The starting design is a 90-residue helical minibinder that sits against the strands and C-terminal tail of an archaeal DUF4258 domain-containing protein. All structures and outcomes here are computed predictions, and none has been tested by experiment.

Target: MIIVVIISEHAKEQLVKSGITENEVIEAIKNCEIIFEEIDPRFGTKKYSKLPLGTKSLIVVWFINKNNEEEVITAYWRRNRKWEK

Starting binder: SAEKPTVDDIIEVLEDLLEDNDLDDSALISEVLIALKELAAIEDDGVDESFIKDVIKKVTASKTKEEAKAIIRDFLKKLKAKVAAKRAAA

Here is the predicted structure of the unmutated complex.
């Protein structure tokens, strides 16, 4: 079964501005640890996945939509924590 | 070697977030909440669980990074005082 990651046109524009590729986002959601979750009235459970990329990490914020698809809210870079990994 | 953060490590993260100018409101608030959750997970730190829960509530209610930073600036002042008092008593 092919699992589809939904990235809206607005989210795609934001990724480009931040120097984030769609492949990095998909990798974070599919293969990486969820490091944080929070309840959001708009999205239900917001999930935060971390993809380590050398000295920095990509944080992808996503949720499971009404069609049971993985859907991207946003993504950003953060400096690695010295105690992680 | 060091696989778990200390209170000092989390203080450093929060101080770095106070100086950050690149994250937007949502990302900065999220990073603050993540750091506070990491702080809450530290055992035997002399920091009352309700104290941390209270600041998480305030940051969760924030709408801008400026609001979150103001809350965290005040929290760090109080946190450092609590840590210093615990260390002096040991």
């Amino acid at each position: 079964m092919i699992i589809v990651v939904i990235i809206s046109e607005h989210a795609k524009e934001q990724l480009v501005k931040s120097g984030i590729t769609e492949n990095e986002v998909i990798e974070a959601i599919k293969n990486c640890e969820i490091i944080f979750e929070e309840i959001d009235p708009r999205f239900g459970t917001k999930k935060y996945s971390k993809l380590p990329l050398g000295t920095k990490s990509l944080i992808v914020v996503w949720f499971i939509n009404k069609n049971n698809e993985e859907e991207v809210i946003t993504a950003y870079w953060r400096r690695n924590r010295k105690w992680e990994k | 070697s060091a696989e778990k953060p200390t209170v000092d490590d989390i203080i450093e993260v929060l101080e770095d977030l106070l100086e950050d100018n690149d994250l937007d409101d949502s990302a900065l608030i999220s990073e603050v909440l993540i750091a506070l959750k990491e702080l809450a997970a530290i055992e035997d730190d002399g920091v009352d669980e309700s104290f941390i829960k209270d600041v998480i509530k305030k940051v969760t209610a924030s709408k801008t990074k400026e609001e979150a930073k103001a809350i965290i600036r005040d929290f760090l002042k109080k946190l450092k005082a609590k840590v210093a008092a615990k260390r002096a008593a040991a």

Binder helix 2 lies across the target's strands, meeting F36, Y48, Y76 and R78 and reaching R81 beyond them. Helix 1 and the loop before it meet the target's tail at R81, K82 and W83. Every mutation is in the binder, and each variant is compared with the reference, the best design so far.

Q: What happens with E31→R and E38→R in helix 2? Binder E31 hydrogen-bonds to target Y76 and forms salt bridges with R78 and R81. Binder E38 pairs with target R81 and lies near E84.

A: Predicted binding is far weaker, and the binder has no reliable placement. Two acids become bases beside the target's arginines, so repulsion is a likely cause, particularly at the more connected position 31.

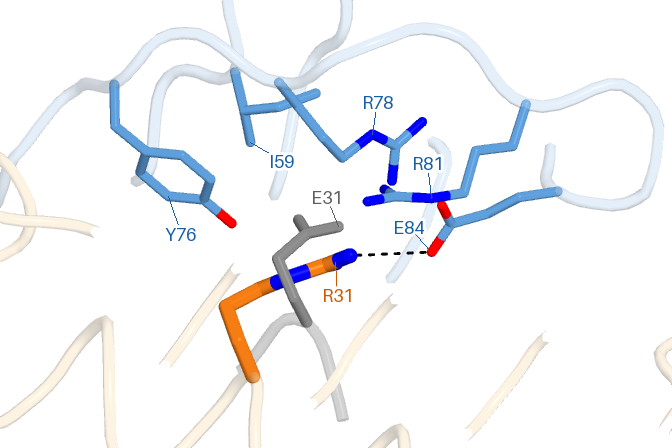
E31→R near target Y76, R78 and R81, with the old side chain gray, the new one orange and target residues blue. In every panel, a dashed line is a polar contact in that particular model; the text goes by what most predictions agree on, which may be fewer bonds.

Q: What do A2→N and K37→H do? Binder A2, in the opening loop, has no steady contact, while K37 in helix 2 rests on target F36.

A: The modelled interface improves, and this variant becomes the reference. N2 grazes target W83 and E84, and H37 stays on F36, perhaps suiting that aromatic ring better than lysine does. Either mutation could be responsible. Salt bridges from binder D9 to target K82 and from binder E31 to target R81 are lost.

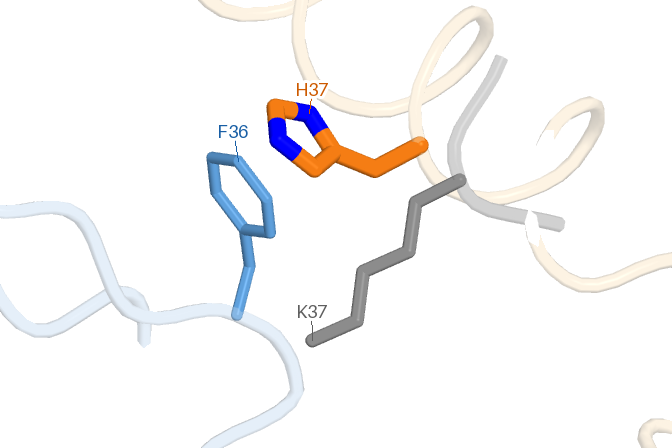
K37→H beside target F36.

Q: How about V13→A, D48→E, I56→R and K77→A? Only V13, in helix 1, has steady contacts, lying against target R81 and W83.

A: Predicted binding is about the same, so the reference stays. The shorter A13 keeps target R81 but loses W83, and binder E31 regains its bridge to R81. These changes may offset each other.

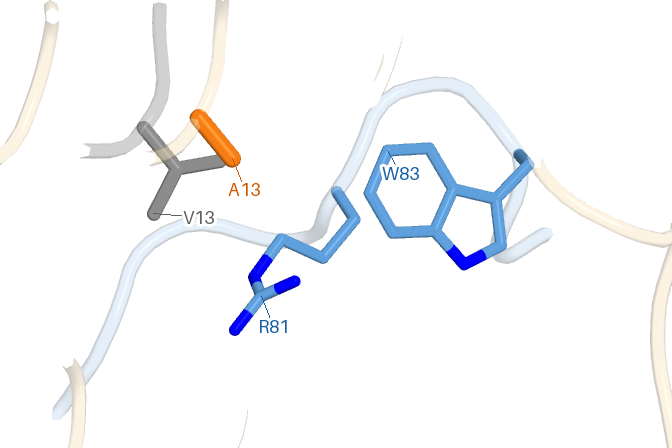
V13→A with target R81 and W83.

Q: What follows from A27→F and H37→M? In helix 2, A27 touches target Y76 and H37 touches target F36.

A: The modelled interaction gets much weaker. F27 reaches target T74 as well as Y76, M37 keeps F36, and binder D9 again pairs with target K82. The contacts do not explain the loss, though a bulky ring may fit poorly where alanine sat.

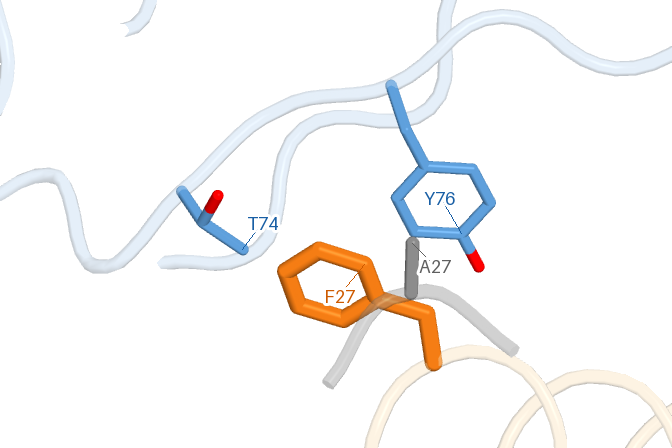
A27→F with target T74 and Y76.

Q: What is the effect of E3→R, D24→G and D48→E? All three lie in loops, and the only contact is a faint one between D24 and target Q14.

A: The set is predicted to improve binding and is carried forward. R3 lies against target W83, and the two form a backbone-to-backbone hydrogen bond. Binder N2 also gains a hydrogen bond to the backbone of target K85. This pairing with the tail probably helps, although no mutation is tested alone.

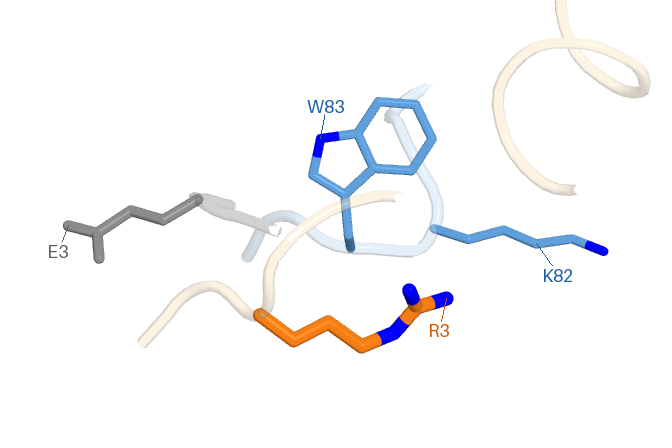
E3→R near target K82 and W83, with the old binder laid onto the new pose.

Q: What about I10→L, E15→A, L33→P and R87→K? Binder I10 contacts target W83 and L33 contacts target F36; the other two have no steady partner.

A: The modelled interface deteriorates sharply, leaving no dependable pose. Proline lacks the backbone NH that a helix needs, so P33 may distort helix 2, though the other mutations could contribute.

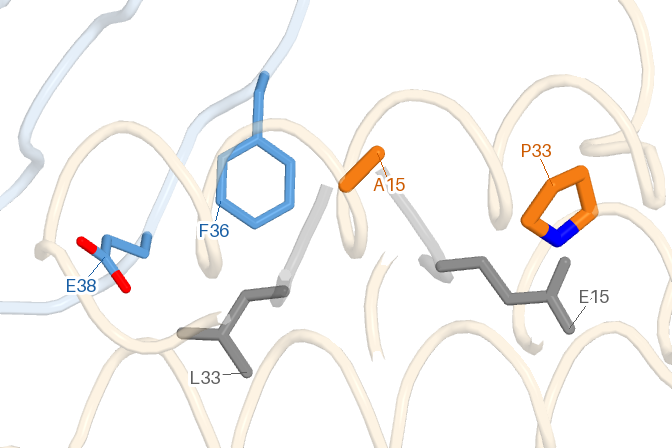
L33→P and E15→A with target F36 and E38, the variant overlaid on the earlier design's pose.

Q: How do P5→L and V13→D fare? Binder P5, in the opening loop, and V13 both touch target W83, and V13 also meets R81.

A: Predicted binding is much weaker, and the binder's position becomes uncertain. Aspartate puts a charge against the tryptophan ring, while losing proline may loosen the loop. Either could disturb the nonpolar cluster around target W83.

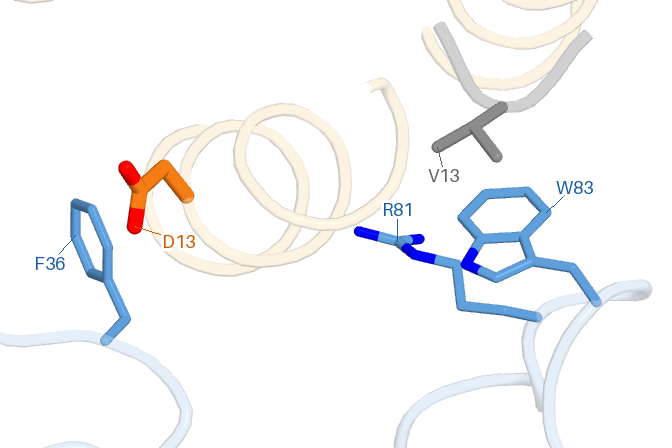
V13→D with target F36, R81 and W83, the variant overlaid on the earlier design's pose.

Q: What comes of R3→L, D9→S, V13→T and E31→M? The first three all contact target W83, while E31 bonds to target Y76 and R78.

A: Together they are predicted to impair binding severely, and no clear pose emerges. Methionine cannot replace glutamate's hydrogen bond and salt bridge, but the changes around target W83 may matter as much.

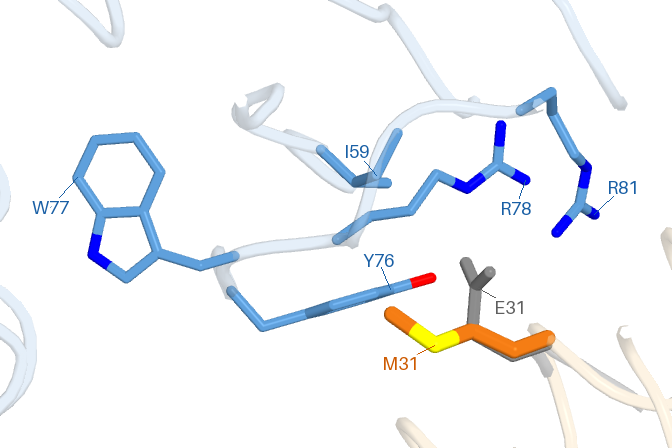
E31→M near target Y76, R78 and R81, the variant superimposed on the earlier design's pose.

Q: What happens with K4→P, N21→D and A90→Q? These are loop positions without steady target contacts.

A: The modelled interaction gets far weaker, with no trustworthy placement. Direct contacts offer no explanation. One possibility is that P4 restricts the backbone next to binder R3, where it pairs with the target's tail.

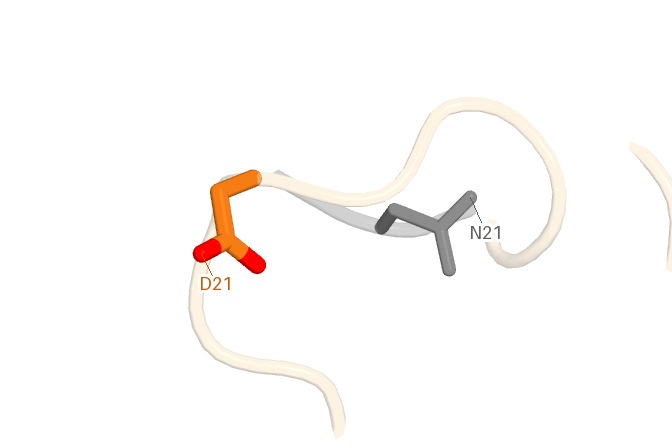
N21→D, with the variant overlaid on the earlier design's pose and no target residue near enough to draw.

Q: What do E31→W and E38→W do? In the reference, these binder glutamates pair with target R78 and R81 respectively, and E31 also hydrogen-bonds to Y76.

A: Predicted binding is far weaker, and the pose is unresolved. Tryptophan can stack with arginine, but here two large rings probably crowd the interface while removing its complementary charges.

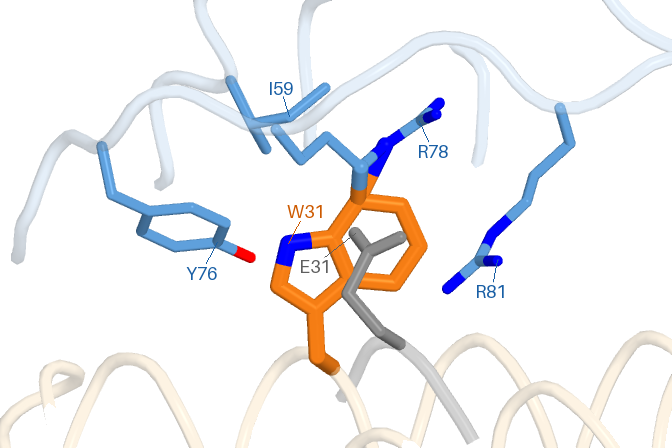
E31→W among target I59, Y76, R78 and R81.

Q: How about A27→K, E31→K, L33→E and E38→D, all in helix 2? The original residues meet target Y76 (A27 and E31), R78 (E31), F36 (L33) and R81 (E38).

A: The modelled interface deteriorates greatly, and the binder cannot be placed with confidence. The lysines would sit near target R78, and the new E33 near the target's own E38, so like charges may repel at both sites.

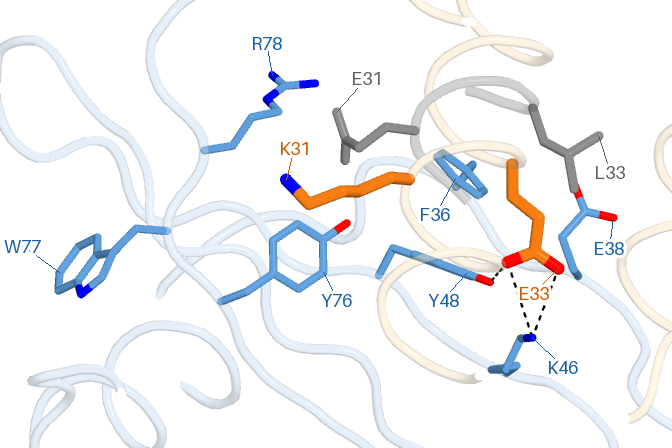
E31→K and L33→E with target residues including F36, E38, Y76 and R78.

Q: What is the effect of S1→R and R3→K? Binder S1 brushes target K85, and R3 has both packing and a backbone hydrogen bond with target W83.

A: Predicted binding is weaker. R1 finds no steady partner, and K3 still touches W83 but loses the hydrogen bond. The bond from binder N2 to target K85 also goes. This suggests that keeping a positive charge at position 3 is not enough to preserve the backbone pairing.

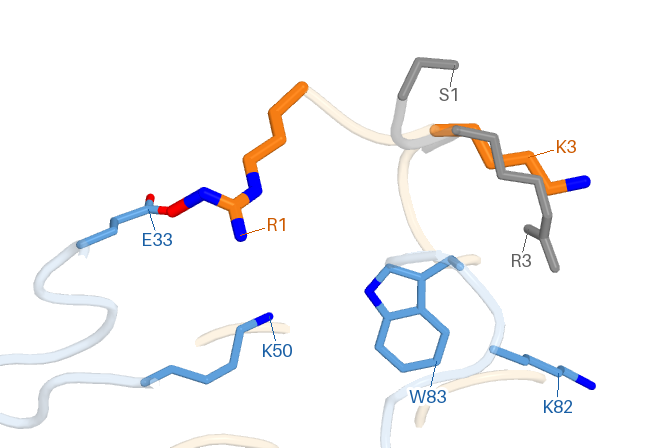
R3→K and S1→R with target E33, K50, K82 and W83.

Q: What follows from E12→D, L23→I, I34→M and E38→Q? Binder E12 and E38 form salt bridges with target K82 and R81, while L23 rests on target Y76 and I34 on F36.

A: The modelled interaction gets much weaker, and no settled pose remains. Each swap is chemically mild, but a shorter acid, a lost charge and two reshaped nonpolar side chains may add up. Their shares cannot be separated.

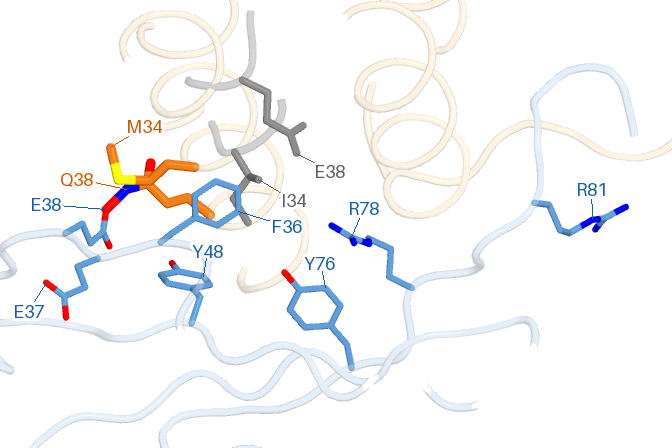
I34→M and E38→Q with target residues including F36, Y48, R78 and R81.

Q: How do A27→I and E38→G fare? Binder A27 sits against target Y76, and binder E38 pairs with target R81.

A: The pair is predicted to impair binding. I27 still touches Y76, whereas G38 has no steady contact. Glycine may destabilize helix 2, and branched isoleucine may be too large for position 27, as suspected for phenylalanine.

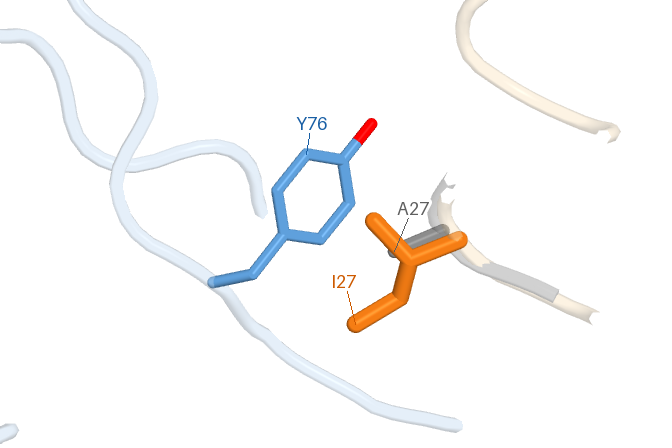
A27→I beside target Y76.

Q: What comes of H37→N and E38→K? Binder H37 lies on target F36, and binder E38 sits near both the positive R81 and the negative E84 of the target.

A: Predicted binding is essentially unchanged, and the reference is kept. N37 holds on to F36, while K38 gives up the salt bridge and leans on target W83. That bridge therefore seems dispensable, which points toward position 31 in the earlier double arginine and double tryptophan variants.

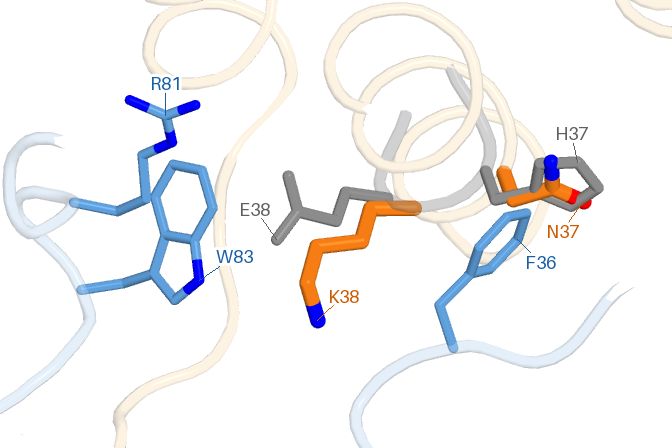
E38→K and H37→N with target F36, R81 and W83.

Q: What about D22→E, S26→M, L33→K and A40→S? D22 is in a loop and the rest are in helix 2, where only L33 has a steady contact, with target F36.

A: The modelled interaction gets stronger, and all four mutations are kept. M26 reaches target I73 and T74, K33 trades F36 for a salt bridge with target E38, and binder I34 now also touches target Y48. E22 and S40 have no steady contacts. Wider packing and the new charge pair are both plausible contributors.

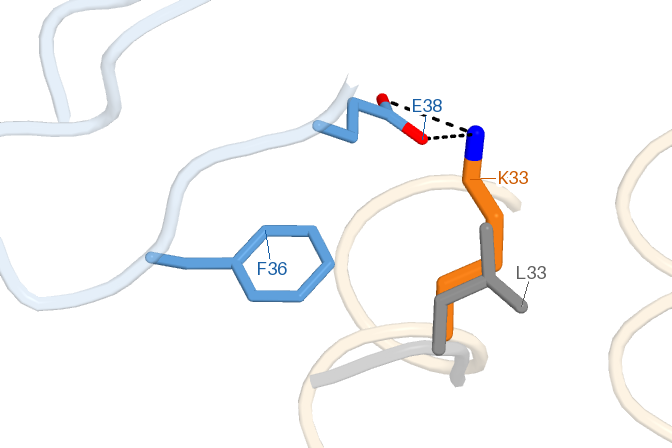
L33→K with target F36 and E38.

This variant is the best overall, with predicted binding far stronger than at the start and a confidently modelled interface. It carries A2→N, E3→R, D22→E, D24→G, S26→M, L33→K, K37→H, A40→S and D48→E.

Final binder: SNRKPTVDDIIEVLEDLLEDNELGDMALISEVKIALHELSAIEDDGVEESFIKDVIKKVTASKTKEEAKAIIRDFLKKLKAKVAAKRAAA

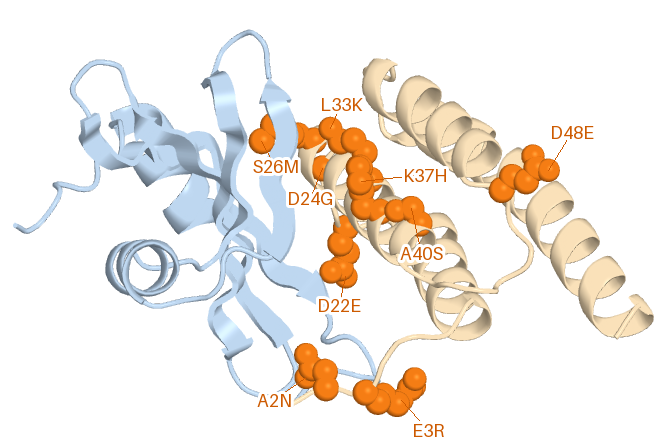
The whole final complex, with the target pale blue, the binder pale orange and side chains that differ from the start as orange spheres.

The predictions favor a binder that holds both the tail and the strands of this target. At the tail, binder P5, D9, I10 and V13 surround target W83 with a largely nonpolar surface, and an acid at binder position 12 meets target K82. Binder N2 and R3 add hydrogen bonds to the tail's backbone.

On the strands, they favor glutamate at binder position 31 for target Y76, R78 and R81, with leucine at 23 and a small residue at 27 against Y76. Binder S30 hydrogen-bonds to target Y48, and nonpolar I34 covers F36 and Y48. Methionine at 26 and lysine at 33, introduced together, suit target I73 and T74 and target E38 respectively. Binder positions 37 and 38 appear more tolerant.

The predictions disfavor replacing binder E31, enlarging A27, putting a polar residue at 13, placing proline or an acid at 33, and disturbing the opening loop's backbone pairing. Each of these cautions is inferred from variants that carry several mutations at once.